Side-chain changes in a minibinder against the EcoprrI S subunit

The target is subunit S of the bacterial restriction endonuclease EcoprrI. The site is mostly helical, with a long run of hydrophobic side chains bordered by lysines and glutamates, and an aromatic patch beside it.

Target sequence: MDMQSKAKKLIEMIQTAPVEWKPLGEVLVRTKGTKITAGQMKEMHKDNAPLKIFAGGKTFALVDFDDVPDKDIHREPSIIVKSRGIIEFEYYDKPFSHKNEMWSYHSVNKHIYIKYVYYFLKTQENYFRNIGSKMQMPQIATPDTDNYKIPIPSLETQQKIVKILDKFTELEATLEATLEAELALRKRQYRYYRDLLLDFDNQIGGDS

Starting binder, 79 residues: GLRKTFRELFNEFVEFIAEEIKPFGEMPFELLSELMEEFEKFMATPDENFEEGFKEFINALQLYQEKLFNAIFEKLREQ

Computed backbone of the complex, before any changes:
Amino acid sequence: MDMQSKAKKLIEMIQTAPVEWKPLGEVLVRTKGTKITAGQMKEMHKDNAPLKIFAGGKTFALVDFDDVPDKDIHREPSIIVKSRGIIEFEYYDKPFSHKNEMWSYHSVNKHIYIKYVYYFLKTQENYFRNIGSKMQMPQIATPDTDNYKIPIPSLETQQKIVKILDKFTELEATLEATLEAELALRKRQYRYYRDLLLDFDNQIGGDS
Amino acid sequence: GLRKTFRELFNEFVEFIAEEIKPFGEMPFELLSELMEEFEKFMATPDENFEEGFKEFINALQLYQEKLFNAIFEKLREQ
């Protein structure tokens, strides 16, 4: 069974469950981006600046808050819809904006945990990519996500699912950090002993 | 060493996940077992290939996260 068939079967199975199903646009708040070009993003980028501006793919810029109109700055934990090219969903919980061709969602509903919705949408990326691939430039539009129904179990269930899935991300990050630290330590140790041995050789074999 | 630290971290992860997935039936445990096999495959990787083996394990971890979510939703559908 290919990935498209698996995604369609999963959607059908979830749709027959006793949990309530509601469109994203009904249960979340959709937010717009800011008018900005790739060239402007490149010029504006400042290492360690606090506001992240997302573009398609992995492209982004870090800027100061004064660089973007206040109305275009979003501060709620959000799902960012990368709507063109490789269609995907990104979760971000710090101040951000994005290009106008993209949109984002956050929750003001106390019964909807935005990170649960993010994890559900991640499993549906192939569905959206298949819809978008019918265009010459792969893309989706706001009705495609606004009208997409998602399962809404109890908040307790949403929280448990997120707790489980976050542990995977936590493990990945911890293992990566541990490996990075070991490699850095070995690099420092190599330099230290190399320098020590060179100094030792100069004292014994290469008197000058 | 690094492998011992990775094994300790992974064992703590497995213990946590195994407890939390109990309400969602047998399929999540089967998936966890498959991930444990991938971890042992990674731990058996020779030192010269360790970084490549690590990348492959991280890809497996990401894949099993998605599979676990799908299994949990299949269980919720049955309710």
């Amino acid at each position: 069974m290919d990935m498209q068939s698996k995604a369609k079967k999963l959607i059908e199975m979830i749709q027959t469950a006793p949990v309530e199903w509601k469109p994203l646009g009904e249960v979340l708040v959709r937010t717009k981006g800011t008018k900005i070009t790739a060239g402007q993003m490149k010029e504006m980028h400042k290492d360690n600046a606090p506001l992240k501006i997302f573009a398609g793919g992995k492209t982004f810029a870090l800027v100061d808050f004064d660089d973007v109109p206040d109305k275009d700055i979003h501060r709620e934990p959000s799902i960012i819809v990368k709507s063109r090219g490789i269609i995907e969903f990104e979760y971000y919980d710090k101040p951000f904006s994005h290009k106008n061709e993209m949109w984002s969602y956050h929750s003001v509903n106390k019964h909807i945990y935005i990170k649960y919705v993010y994890y559900f949408l991640k499993t549906q990326e192939n569905y959206f990519r298949n819809i978008g691939s019918k265009m010459q430039m792969p893309q989706i539009a706001t009705p495609d996500t606004d009208n997409y129904k998602i399962p809404i179990p109890s908040l307790e269930t949403q929280q448990k699912i997120v707790k489980i899935l976050d542990k995977f991300t936590e493990l990945e990050a911890t293992l990566e950090a541990t490996l990075e630290a070991e490699l850095a330590l070995r690099k420092r140790q190599y330099r230290y002993y190399r320098d020590l041995l060179l100094d030792f050789d100069n004292q014994i074999g290469g008197d000058s | 060493g690094l492998r011992k630290t990775f094994r300790e971290l992974f064992n703590e992860f497995v213990e946590f996940i195994a407890e939390e997935i109990k309400p969602f039936g047998e399929m999540p445990f089967e998936l966890l077992s498959e991930l444990m096999e991938e971890f042992e495959k990674f731990m058996a990787t020779p030192d010269e290939n360790f970084e490549e083996g690590f990348k492959e394990f991280i890809n497996a971890l990401q894949l099993y996260q998605e599979k676990l979510f799908n299994a949990i939703f299949e269980k919720l559908r049955e309710q």

In the starting model, the binder's first and third helices lay along target residues I161, I164, L165, F168, L171, L175 and L179. The third helix also reached the target's aromatic patch of Y116, Y119 and F120. All structures and effects described here came from computation, not from experiment.

The first variant changed N to D at position 70, in the third helix, and was computed to be neutral. Both side chains only grazed target T123, so the new charge had little to interact with. The starting design remained the running best.

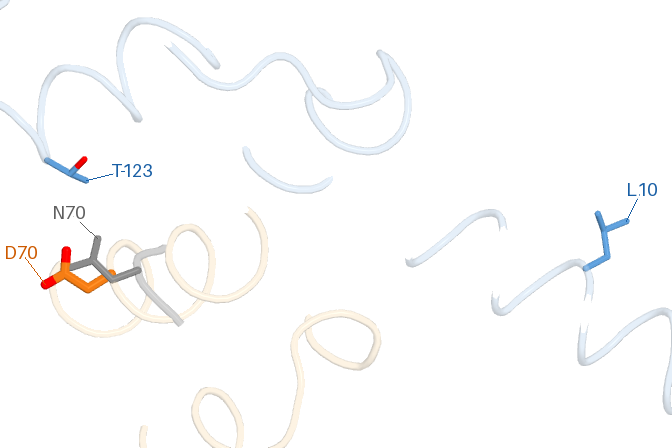
N to D at position 70 near target L10 and T123, with the old side chain in gray, the new one in orange and target residues in blue. These views use one predicted model apiece and draw its polar contacts as dashes; the text counts only contacts that most of the models share.

Changing L to M at position 68, also in the third helix, was computed to be favorable. The leucine had rested on target F168, while the methionine reached both F168 and L165. Nearby, binder Q65 gained a hydrogen bond to target T169, although binder F24 and F50 lost contact with target K160 and L179, respectively. The longer, more flexible side chain probably fitted this hydrophobic surface better. This variant became the running best, and M68 was carried forward.

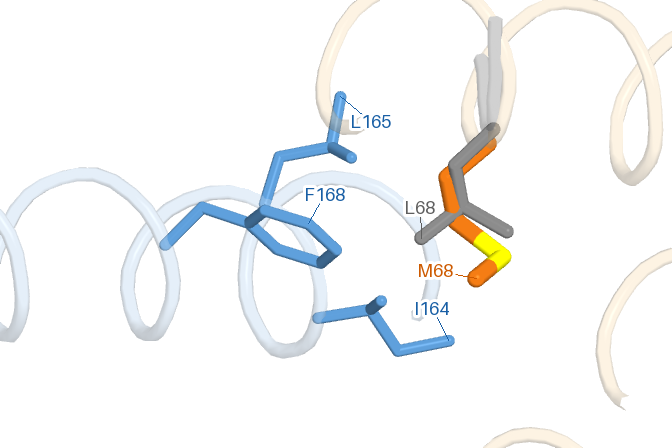
L to M at position 68, with target I164, L165 and F168.

One helical turn along, I to E at position 72 was computed to be unfavorable. The isoleucine had packed against target I161 and I164, whereas the glutamate left both and only brushed target I14. The contacts from binder M68 to target L165 and from binder Q65 to target T169 also disappeared. A carboxylate is costly to bury against aliphatic side chains, which likely explains the result, and I72 was kept.

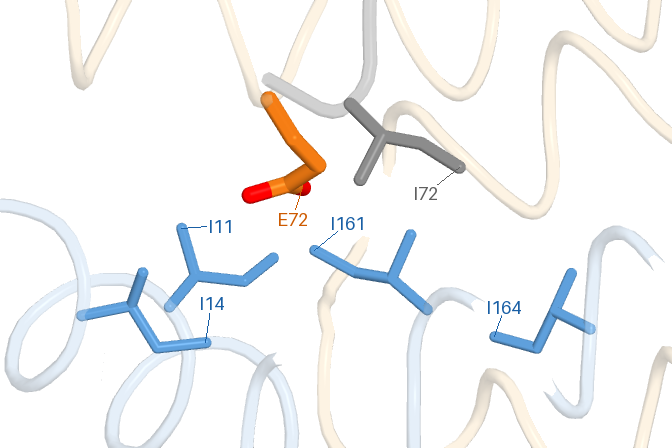
I to E at position 72, with target I11, I14, I161 and I164.

In the first helix, L to Q at position 9 made no appreciable computed difference. Glutamine preserved the leucine's packing against target T174 and L175 and added a hydrogen bond to T178. That bond may only have repaid the cost of taking an amide out of water. The running best kept its leucine.

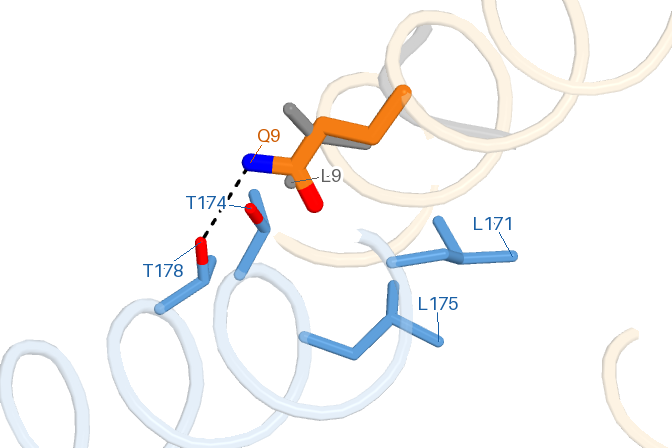
L to Q at position 9, with target L171, T174, L175 and T178.

The next variant, F to M at position 6, was computed to be neutral and was not kept. Either side chain reached from the first helix to target L175, T178 and L179, suggesting that a flexible hydrophobic chain could do the work of the ring here.

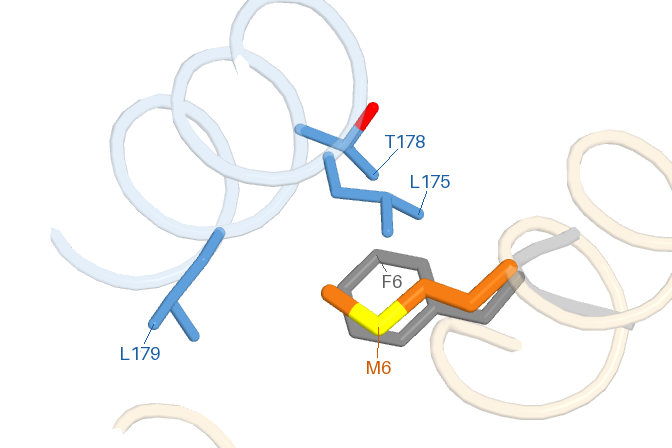
F to M at position 6, beside target L175, T178 and L179.

For F to Y at position 57, in the third helix, the computed effect was negligible. Both rings lay against target L175, and the added hydroxyl found no partner on the target. The running best was unchanged.

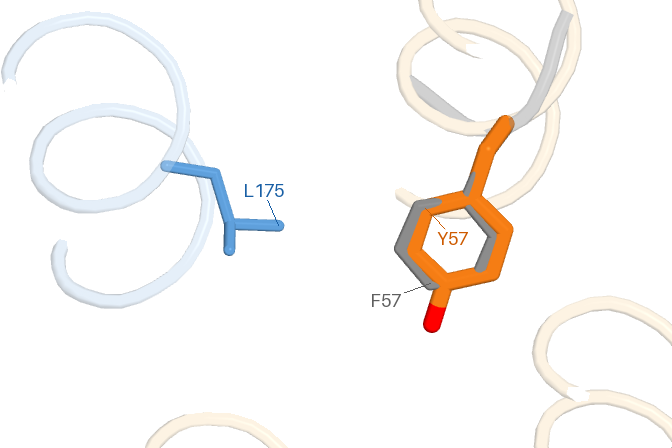
F to Y at position 57 near target L175, with the old binder superimposed on the new pose.

Shortening Q to N at position 62 came out neutral in the computation. The glutamine, in the third helix, had packed against target E172 and hydrogen-bonded to it, while asparagine hardly reached it. Q62 stayed, though its bond seemed to be worth little, as is common where water competes for the same groups.

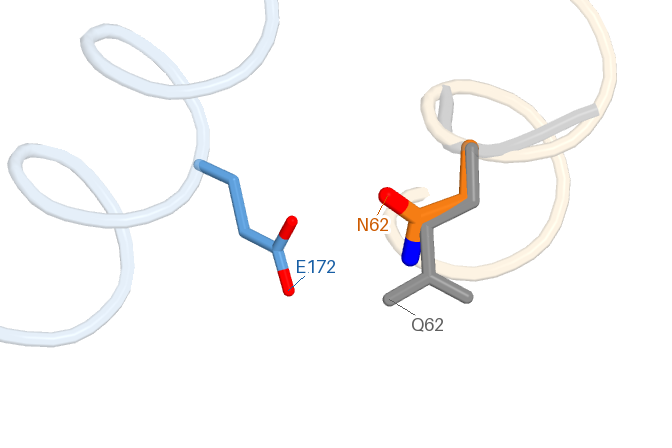
Q to N at position 62, with target E172.

A change of F to I at position 54, earlier in the same helix, was computed to be neither favorable nor unfavorable. Isoleucine held on to target L175 and L179 but gave up the ring's contact with E176, which binder I58 picked up. The same surface thus stayed covered, a plausible reason for the tie. The change was not carried forward.

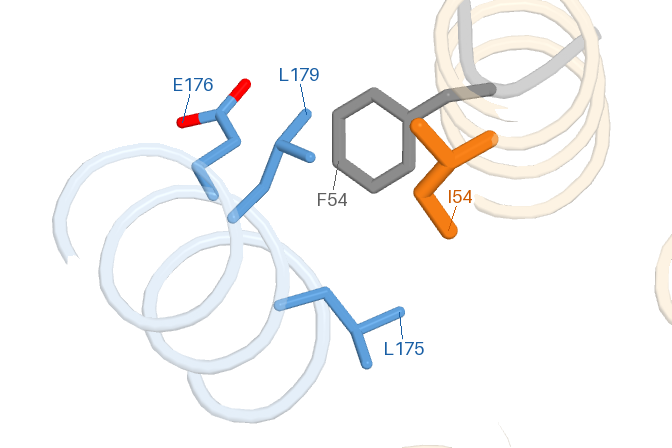
F to I at position 54, with target L175, E176 and L179.

With F to V at position 57, the variant was computed to be level with the running best, which stayed as it was. Valine lost the ring's packing against target L175 and made no lasting contact of its own. Binder F6, L9 and F54 also bordered that leucine, which may have made the ring dispensable.

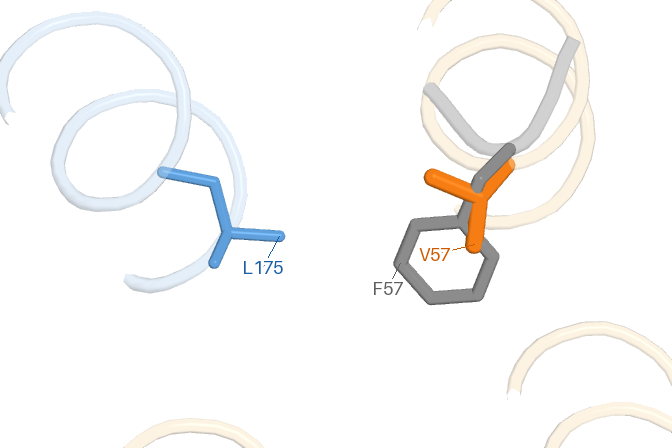
F to V at position 57, with target L175.

Changing F to H at position 54 had a neutral computed effect. Histidine still packed against target E176 and L179, and it exchanged the packing on L175 for a hydrogen bond to that residue's backbone. The trade appeared to be about even, and F54 remained.

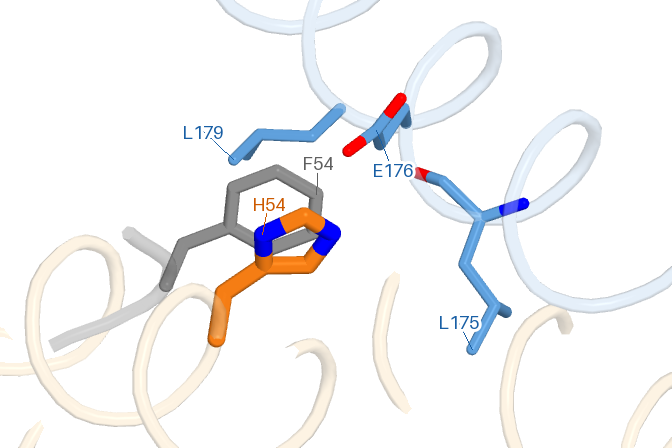
F to H at position 54, beside target L175, E176 and L179.

In the middle of the third helix, L to H at position 61 was computed to be neutral. Like the leucine, histidine sat against target F168, L171 and E172, and it added a hydrogen bond to the F168 backbone. Finding a partner may have let the polar ring tolerate a largely hydrophobic setting, but the change was not adopted.

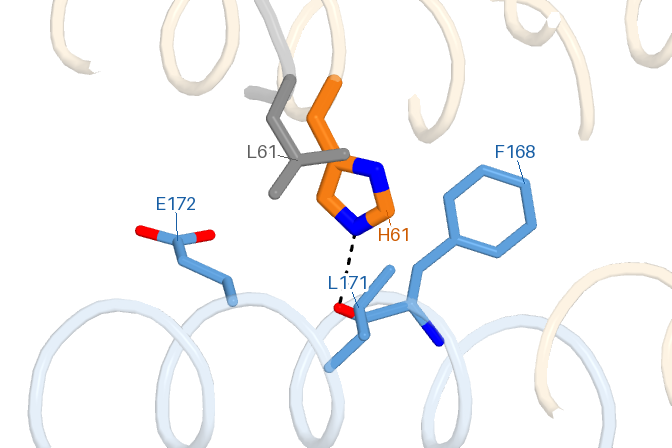
L to H at position 61, with target F168, L171 and E172.

The computed effect of F to P at position 13, in the first helix, was unfavorable. The phenylalanine had spanned target K167, F168 and L171, and proline retained only L171. Proline also lacks the backbone NH used in helical hydrogen bonding, so lost packing and a strained helix could both have contributed. A new salt bridge from binder E12 to target K167 did not make up the difference, and F13 was retained.

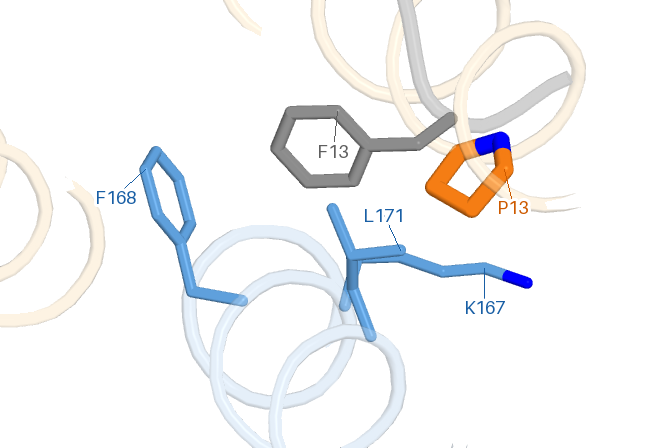
F to P at position 13, with target K167, F168 and L171.

Back in the third helix, F to A at position 69 was computed to be favorable. The phenylalanine had touched target Y116, F120, T123, I161 and L165, while alanine touched only L165, so the local contacts alone did not explain the gain. Elsewhere, binder E20 gained a salt bridge to target K160, and binder loop residues P23 and F24 gained packing against target K160 and T157, respectively. Some other packing was lost, including that of binder E20 on target K163.

One reading is that the bulky ring had crowded the interface, and that removing it let the binder settle differently. The target's aromatic patch was not left bare, since binder F73 lay against it in the resulting model. This variant became the running best, carrying both M68 and A69.

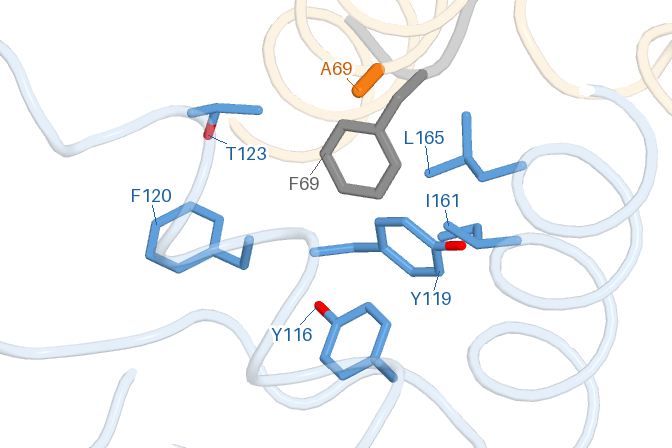
F to A at position 69, with target Y116, Y119, F120, T123, I161 and L165.

On that background, F to Y at position 54 was computed to be neutral. Tyrosine hydrogen-bonded to both the side chain and the backbone of target E176 and kept the packing against L179, but not L175. As with histidine, polar bonds seemed only to replace the packing given up, and the running best stood.

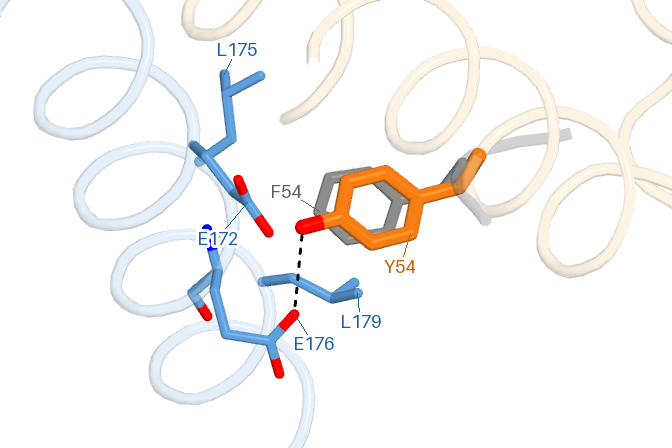
F to Y at position 54, with target E172, L175, E176 and L179.

At the start of the first helix, L to Q at position 2 left the computed outcome about the same. The leucine had packed against target T178, L179 and E182, whereas glutamine had no stable contact. Backbone hydrogen bonds appeared from binder F6 to target E182 and from binder T45 to target R186, perhaps compensating. L2 stayed in the running best.

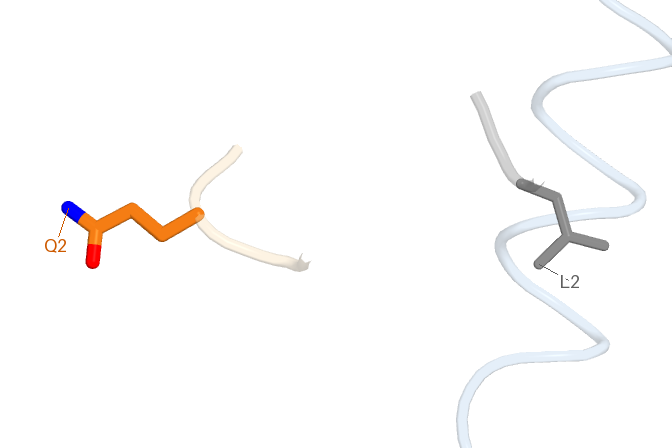
L to Q at position 2, with the old binder superimposed on the new pose and no target residue near enough to show.

The variant with I to R at position 58, in the third helix, was computed to be neutral and was not kept. Arginine preserved the packing against target E172 and formed a salt bridge with E176, while binder L61 lost contact with target F168. A positive charge suited this acidic edge, but exposed salt bridges often yield little net benefit, which may have been the case here.

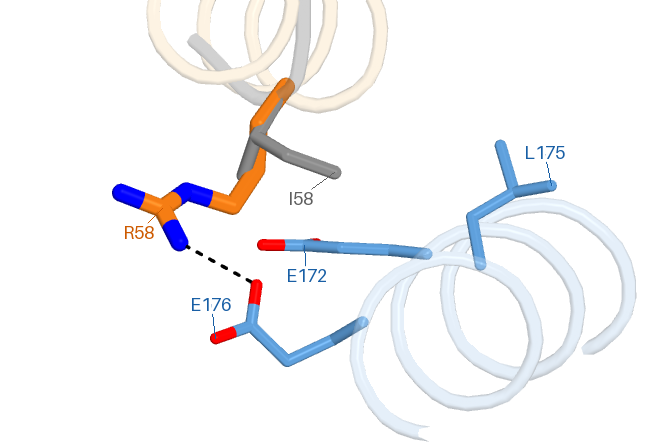
I to R at position 58, with target E172, L175 and E176.

The best design overall combined L to M at position 68 with F to A at position 69. It was computed to be far more favorable than the start, and its interface was predicted with confidence.

Final binder sequence: GLRKTFRELFNEFVEFIAEEIKPFGEMPFELLSELMEEFEKFMATPDENFEEGFKEFINALQLYQEKMANAIFEKLREQ

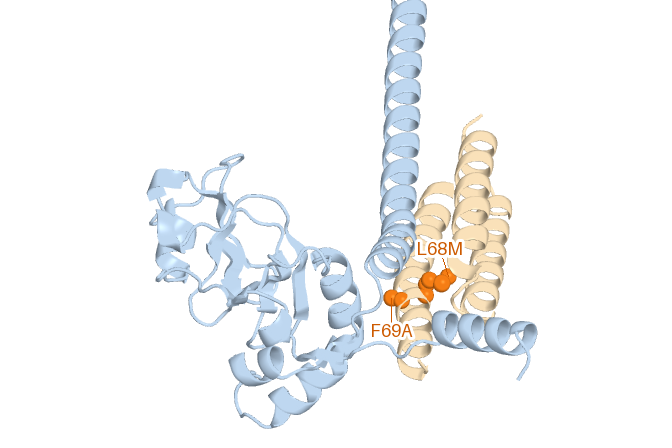
The whole final complex, with the target in pale blue, the binder in pale orange and the changed side chains, M68 and A69, as orange spheres.

Taken together, the predictions favored a binder that covered the target's hydrophobic run with nonpolar side chains of the right size. The positions that mattered most faced the stretch from target I161 to L171. There the preferred binder had an aromatic ring at position 13 against target K167, F168 and L171, a flexible methionine at 68 across target L165 and F168, a small side chain at 69, and an aliphatic one at 72 against target I161 and I164. In the final model, binder F73 covered the aromatic patch, and binder E20 and Q65 made polar links to target K160 and T169, though those positions were never varied.

Binder positions 2, 6, 9, 54, 57, 58, 61, 62 and 70 tolerated the single changes tried, and extra hydrogen bonds or a salt bridge from among them brought no predicted gain in binding. The predictions argued against a negative charge at position 72, a proline in place of the ring at 13, and a bulky phenylalanine at 69, however much of the target it appeared to touch.